A binder for the endoribonuclease YbeY from Candidatus Magasanikbacteria had to cope with a chemically mixed site, where aromatic rings lay among histidines, acidic and basic side chains, and stretches of strand backbone. Covering the greasy parts of such a surface also strips water from the polar groups, which then need new hydrogen-bond partners.

Target sequence: MECLVFSQVKEEIFKKEKIKKLVNLIFGKLKKNGLLSVHLVGEKRIKYLNKVYRGYDLVTDVLSFATEDNVFFKKAERDFGDIFICQKQIIKQARELKINVEEEMFRMMVHGILHLLGHDHLKKEEAKKMFVTQEKLLKELL

Starting minibinder, 67 residues: MTEKDKELMHFILGPRRFERVMEKVEEIRKESGNKLSEEQLREIAFKLLEAIIKNNKYFVGSQDYLQ

In silico complex, binder last:
């Protein structure tokens, strides 16, 4: 498993090596191998990305973008895509939910990776399956 | 493409997907026998960006549970 971590924040709450270890553990549990890029970004950048991709001018916690095969690009073998993470928003959410910040970070990482691996929650039954898988992985990693 | 255009695409895509777009634009230019104008190449680059945006699945972590 190859995990590239790009940081655009000065104060990293989660170290690059911890993120790489987490990604490796998740992909190992899911029996998947390949390339993933993780981007640590501020509120301004993730708000802009959220507006561009989803039309919402709001800060969010995680945006994941799967690699897709299309008429212009051949799908890159073993490239699962990109996850953009706003640490400030994750900290805010953990505080509001009164849960551990590291646990919320792990939850958001697992959630983002499951989406990139083709899990979907647009339908109620798929959302249940994804949630169960997510929480099982979280318990094993914490 | 201007440097401003490249910065915007890099900001939206990140370094790896930006590189793939630029590689594809170069392939298209060569396949055309270098007959495409810089404006036509720019238009192609932004069409590639649009295709990436449209064909990617994306989600917001906590908000996805509210459906």
């Amino acid at each position: 498993m190859e995990c590239l971590v790009f940081s655009q924040v000065k104060e990293e709450i989660f170290k690059k090596e911890k993120i790489k270890k987490l990604v490796n553990l998740i992909f190992g549990k899911l029996k998947k191998n390949g390339l993933l890029s993780v981007h640590l970004v501020g509120e301004k950048r993730i708000k802009y990305l959220n507006k561009v991709y989803r039309g919402y001018d709001l800060v969010t916690d995680v945006l994941s973008f799967a690699t897709e095969d299309n008429v212009f690009f051949k799908k890159a073998e073993r490239d699962f895509g990109d996850i953009f993470i706003c640490q400030k928003q994750i900290i805010k959410q953990a505080r509001e939910l009164k849960i551990n910040v590291e646990e919320e970070m792990f939850r958001m990482m697992v959630h983002g990776i499951l989406h990139l691996l083709g899990h979907d929650h647009l339908k109620k039954e798929e959302a249940k399956k994804m949630f169960v898988t997510q929480e099982k992985l979280l318990k094993e990693l914490l | 493409m201007t440097e401003k255009d490249k910065e915007l695409m890099h900001f939206i895509l990140g370094p790896r997907r930006f590189e793939r777009v630029m590689e594809k634009v170069e392939e298209i230019r060569k396949e055309s026998g270098n007959k495409l104008s810089e404006e036509q190449l720019r238009e192609i680059a932004f069409k590639l960006l649009e295709a990436i945006i449209k064909n990617n699945k994306y989600f917001v972590g906590s908000q996805d549970y509210l459906q």

None of these binders was made or assayed, so all structures and binding effects are predictions. Each mutant carried swaps in the binder and was compared with the parent sequence, the best design up to that point.

F11Y added a hydroxyl to a ring in the binder's first helix. The starting design had no reliable pose, so F11 had no assignable contacts. The mutant was predicted to bind far better and became the parent sequence. Y11 lay against target R45 and Y48, with a backbone hydrogen bond to R45. A more polar ring may have suited this partly charged patch, although no specific bond from the hydroxyl explained the gain.

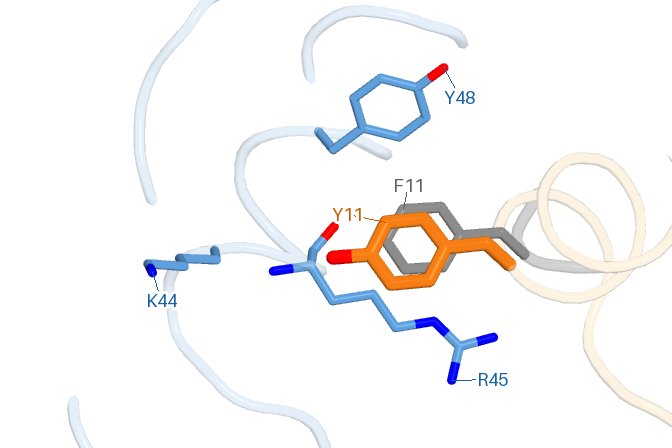
F11Y with target K44, R45 and Y48, showing the old side chain in gray, the new one in orange and target residues in blue. Here and below, any dashes link polar atoms that lie close in one sampled model; the discussion ignores those that don't recur across predictions.

N56W+D64F+Q67M made three loop positions hydrophobic. N56 had hydrogen-bonded to the backbone of target A66, D64 had formed a salt bridge with target R54, and Q67 had lacked a regular partner. The modelled interaction got weaker. W56 rested on target F65, A66 and T67, while F64 only grazed target H111 and H121. The added packing probably failed to repay the lost polar bonds.

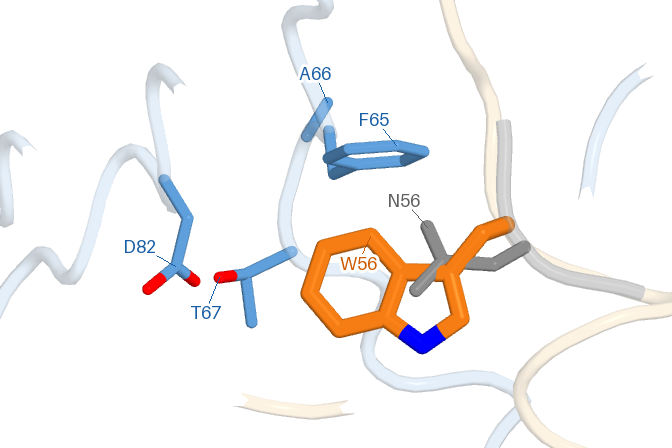
N56W with target F65, A66, T67 and D82.

In L13I+V60M, the first-helix leucine had brushed target Y53 and F84. The valine, on the binder's strand, had contacted target R54 and L63 and made a backbone hydrogen bond to H111. This mutant was predicted to bind worse. I13 behaved much like leucine, whereas M60 kept the other contacts but lost target L63, suggesting that a long, flexible chain fitted less well than a compact, branched one.

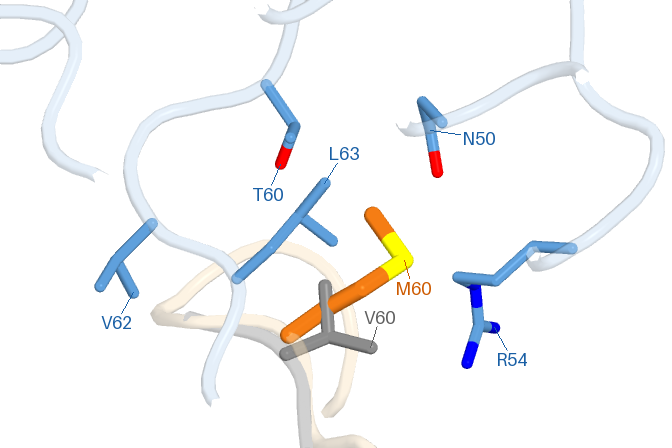
V60M among target N50, R54, T60, V62 and L63.

I12V+P15A+Q63K altered the first two helices and a loop. I12 had lain against target Y48 and Y53, P15 against target F6 and H39, and Q63 had skimmed target T60, D61, Q89 and Q93. The modelled interaction got stronger, and all three swaps entered the parent sequence. V12 retained its packing and backbone bond with target Y53, and K63 found no lasting partner. A15 made backbone hydrogen bonds to target H39 and D82, while binder R16 settled onto target L36, S37 and G81. Replacing proline frees a backbone NH, a plausible source of the gain, though the swap was not made alone.

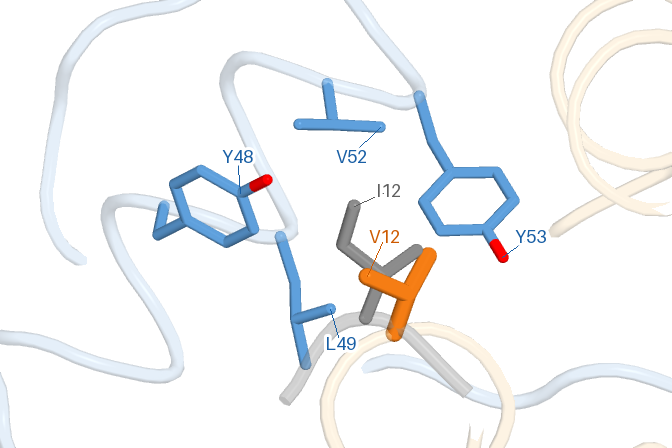
I12V with target Y48, L49, V52 and Y53.

R17L+K24L+Y58W changed the second helix and the strand. R17 had formed a salt bridge and backbone bond with target D82, hydrogen-bonded to Y53 and leaned on F65. K24 had grazed target F72, and Y58 had nestled against target Y53, R54 and F65. Predicted binding was far worse, with no dependable pose. Leucine could not reproduce the arginine's polar network, a likely cost, but the bulkier tryptophan may also have interfered.

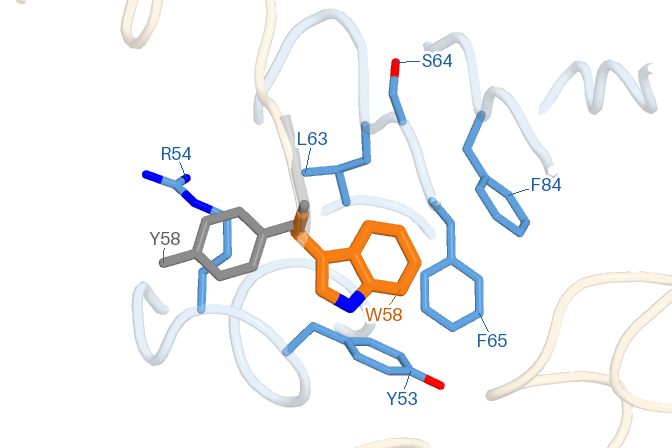
Y58W with target Y53, R54, L63, S64, F65 and F84.

A15P+I52V+L66R returned proline to the position whose backbone had bonded to target H39 and D82. I52, in the third helix, had touched target N70 and F73, and loop residue L66 had made no consistent contact. The mutant was predicted to bind worse. P15 lacked those backbone bonds, and binder R16 lost its recently gained packing, supporting the case for a free NH at position 15. Binder V52 met target F72, and R66 paired with target E104 but sat near the like-charged R107.

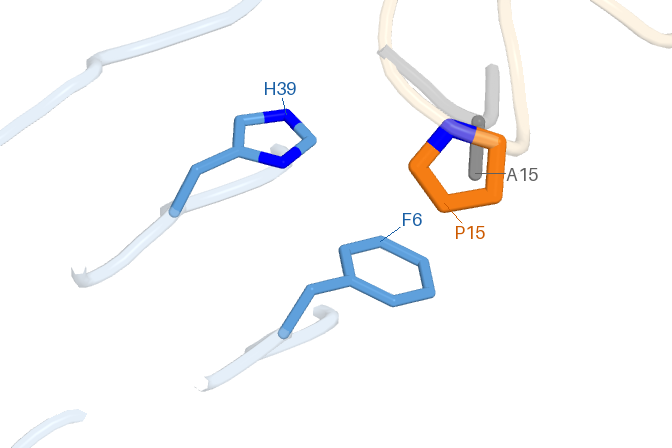
A15P with target F6 and H39, the old binder laid onto the new pose.

Before R20H+K57R+L66R, second-helix R20 had lain along target T67, F73 and A76 and hydrogen-bonded to the K74 backbone. In the loops, K57 had touched target D69 and L66 had been unengaged. The modelled interaction became far weaker. R57 and R66 formed salt bridges with target D69 and E104, respectively, but H20 kept only target F73, and binder A15 lost its backbone bonds. Histidine was perhaps too short to hold that target loop.

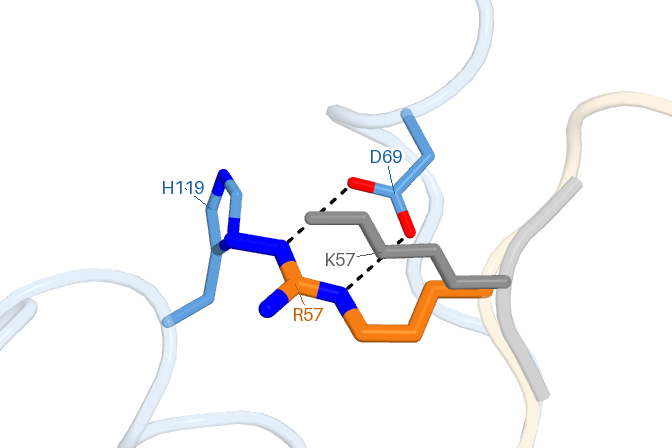
K57R with target D69 and H119.

V60S, on its own, replaced the strand valine that had rested on target R54. The mutant was predicted to bind far worse and could not be placed reliably on the target. Valine's branched hydrocarbon both favors strand geometry and supplies packing surface, and serine probably gave up some of each.

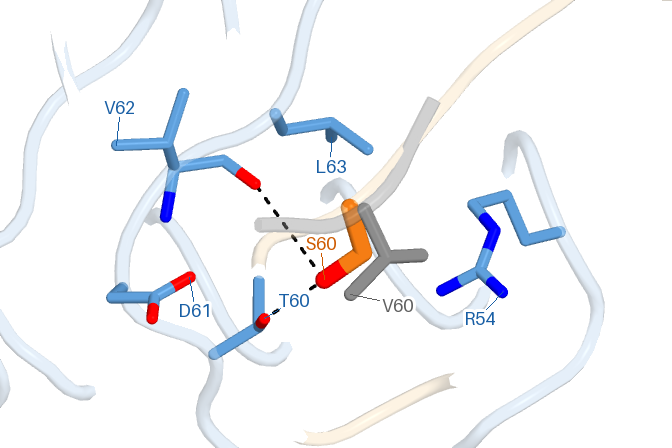
V60S with target R54, T60, D61, V62 and L63.

L13M+Y65F exchanged a leucine in glancing contact with target Y53, D82 and F84, and a loop tyrosine that had lain on target L97. The modelled interaction got much weaker, leaving no trustworthy pose. These sparse contacts did not explain so large an effect.

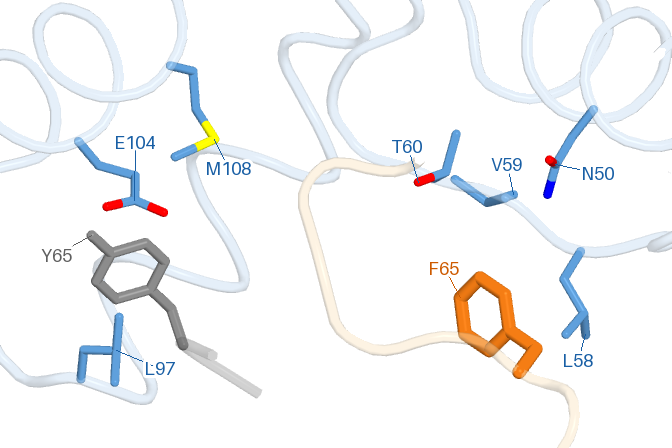
Y65F laid onto the earlier design's pose, with target residues including L97, E104 and M108.

K47A+V60S combined a swap at a third-helix lysine, which had no regular target partner, with serine in place of the valine beside target R54. Binding was predicted to be far worse. S60 hydrogen-bonded to target R54 and T60, yet binder A15 lost its bonds to target H39 and D82. New polar contacts at position 60 were apparently no substitute for valine's shape.

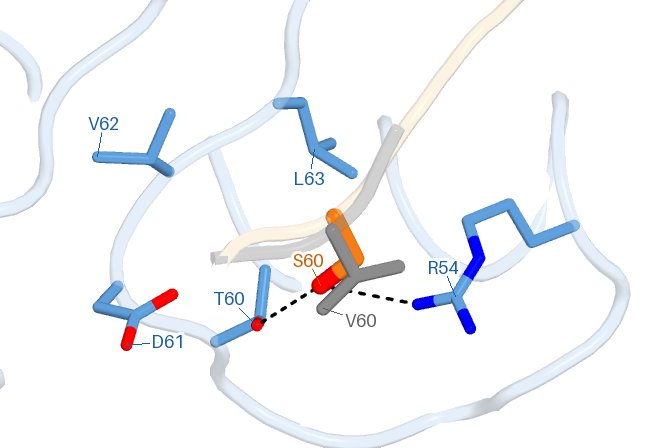
V60S surrounded by target R54, T60, D61, V62 and L63.

R17Q+K24Q+F59Y replaced the arginine that had engaged target Y53, F65 and D82, and the lysine near target F72. Strand residue F59 had paired backbones with target S64 and lain against H111 and H115. The result was a far weaker modelled interaction. Q24 gained a bond to the target F72 backbone and Y59 one to target H119, but Q17 retained only its backbone bond to target D82. As with R17L, losing the arginine's charge and reach was a likely cause, though the accompanying swaps could have contributed.

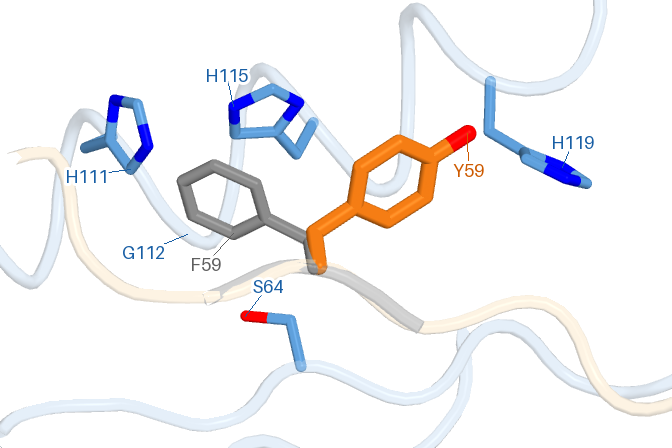
F59Y with target S64, H111, G112, H115 and H119.

F59A+L66N removed the ring that had contacted target H111 and H115 and made the unengaged loop leucine polar. This mutant was predicted to bind better and became the parent sequence. A59 preserved the backbone pairing with target S64 and touched H115 and H121, while N66 remained free. Binder N56 gained a hydrogen bond to the target A66 backbone, and binder G61 a backbone bond to target H111. A smaller side chain may have let the strand seat more closely among the histidines, although a contribution from L66N could not be excluded.

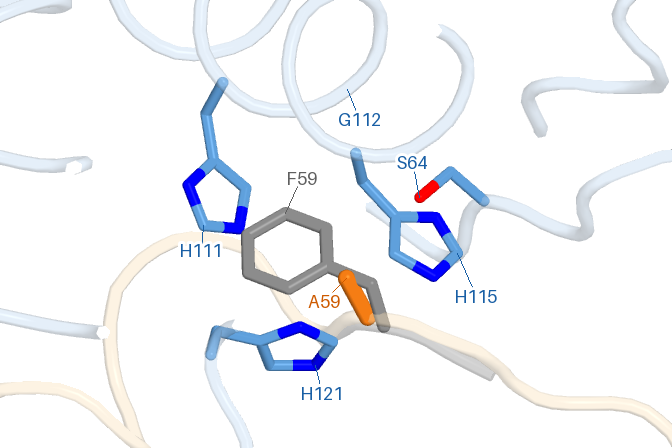
F59A with target S64, H111, G112, H115 and H121.

In H10N+D64G, the first-helix histidine had made a backbone hydrogen bond to target R45, and the aspartate a salt bridge with target R54. The modelled interaction weakened sharply. N10 kept its bond, but G64 had no stable contact, the binder shifted, and its A15 backbone bonds disappeared. Together with the D64F mutant, this suggested that the salt bridge helped position the binder.

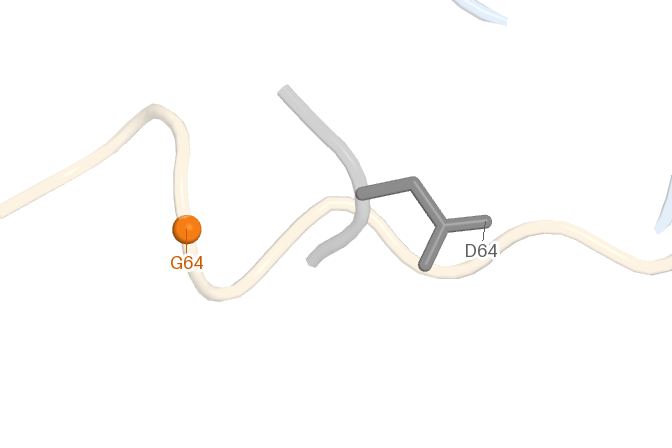
D64G, the old binder laid onto the new pose, with no target residue close enough to draw.

R16K+K57H+V60E involved the second helix, a loop and the strand. R16 had stretched across target L35, L36, S37, G81 and D82 and formed a salt bridge with D79. K57 had made only light contacts around target S64 to E68 and H115, while V60 had engaged target R54 and H111. The mutant was predicted to bind far worse, and no credible pose emerged. Lysine lacks arginine's broad, flat head, and glutamate lacks valine's compact hydrophobic shape, so either swap could have been responsible.

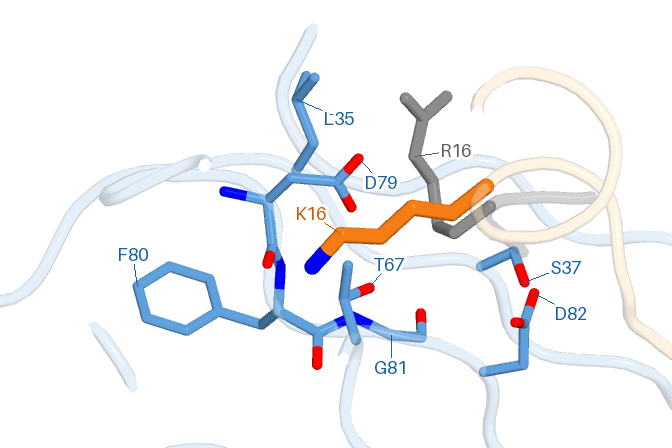
R16K laid onto the earlier design's pose, with target residues including L35, S37, D79 and D82.

I52V+Y58E shortened the isoleucine on target F73 and replaced the tyrosine lying against target R54 and F65. The modelled interaction got weaker. In a shifted pose, binder V52 reached target N70, F72 and F73, but E58 merely brushed target H115. The acid formed no salt bridge with target R54, suggesting that position 58 was better used for aromatic packing.

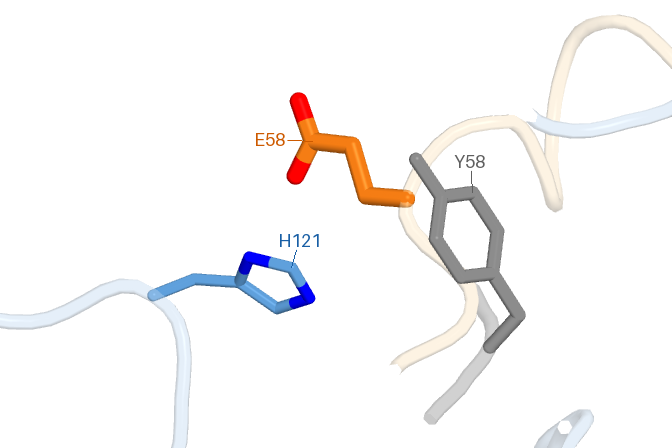
Y58E with target H121, the old binder laid onto the new pose.

A59G+V60S+K63E changed the alanine paired with the target S64 backbone, the valine against target R54, and a loop lysine without a steady partner. Predicted binding became much worse. G59 lost the backbone pairing, S60 hydrogen-bonded to target T60, and E63 only grazed that threonine. Adjacent glycine and serine probably left the strand too flexible, consistent with the other V60S mutants.

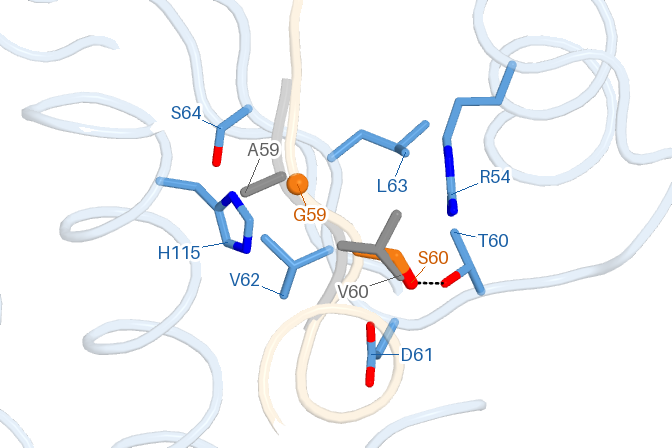
V60S and A59G with target R54, T60, D61, V62, L63, S64 and H115.

The best design overall carried F11Y+I12V+P15A+F59A+Q63K+L66N. It had a confidently modelled interface and was predicted to bind far better than the start.

Final sequence: MTEKDKELMHYVLGARRFERVMEKVEEIRKESGNKLSEEQLREIAFKLLEAIIKNNKYAVGSKDYNQ

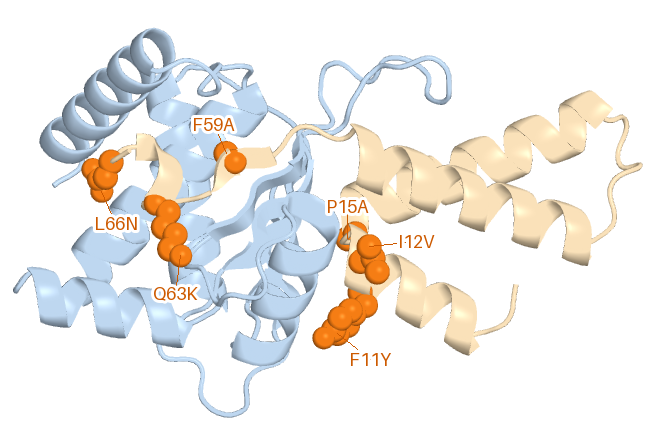
The whole final complex, with the target in pale blue, the binder in pale orange and side chains that differ from the start as orange spheres.

The predictions favored a binder that combined helical contacts with a short paired strand. Tyrosine at position 11, against target R45 and Y48, was the only gain traced to a single swap. The second helix did best with alanine at 15, its backbone available to target H39 and D82, and arginines at 16, 17 and 20, reaching target D79, D82 and the K74 backbone, respectively. Hydrophobic binder residues V21, L48, A51 and I52 covered target F72 and F73.

Along the strand, the models favored tyrosine at 58, a small alanine at 59 pairing with target S64, and valine at 60, followed by a loop aspartate at 64 for target R54. They argued most directly against serine at 60. Evidence from combined swaps also counted against proline at 15, glycine at 59, and replacing those arginines or the aspartate. Extra salt bridges at the rim did not rescue predicted binding when the central backbone bonds were lost.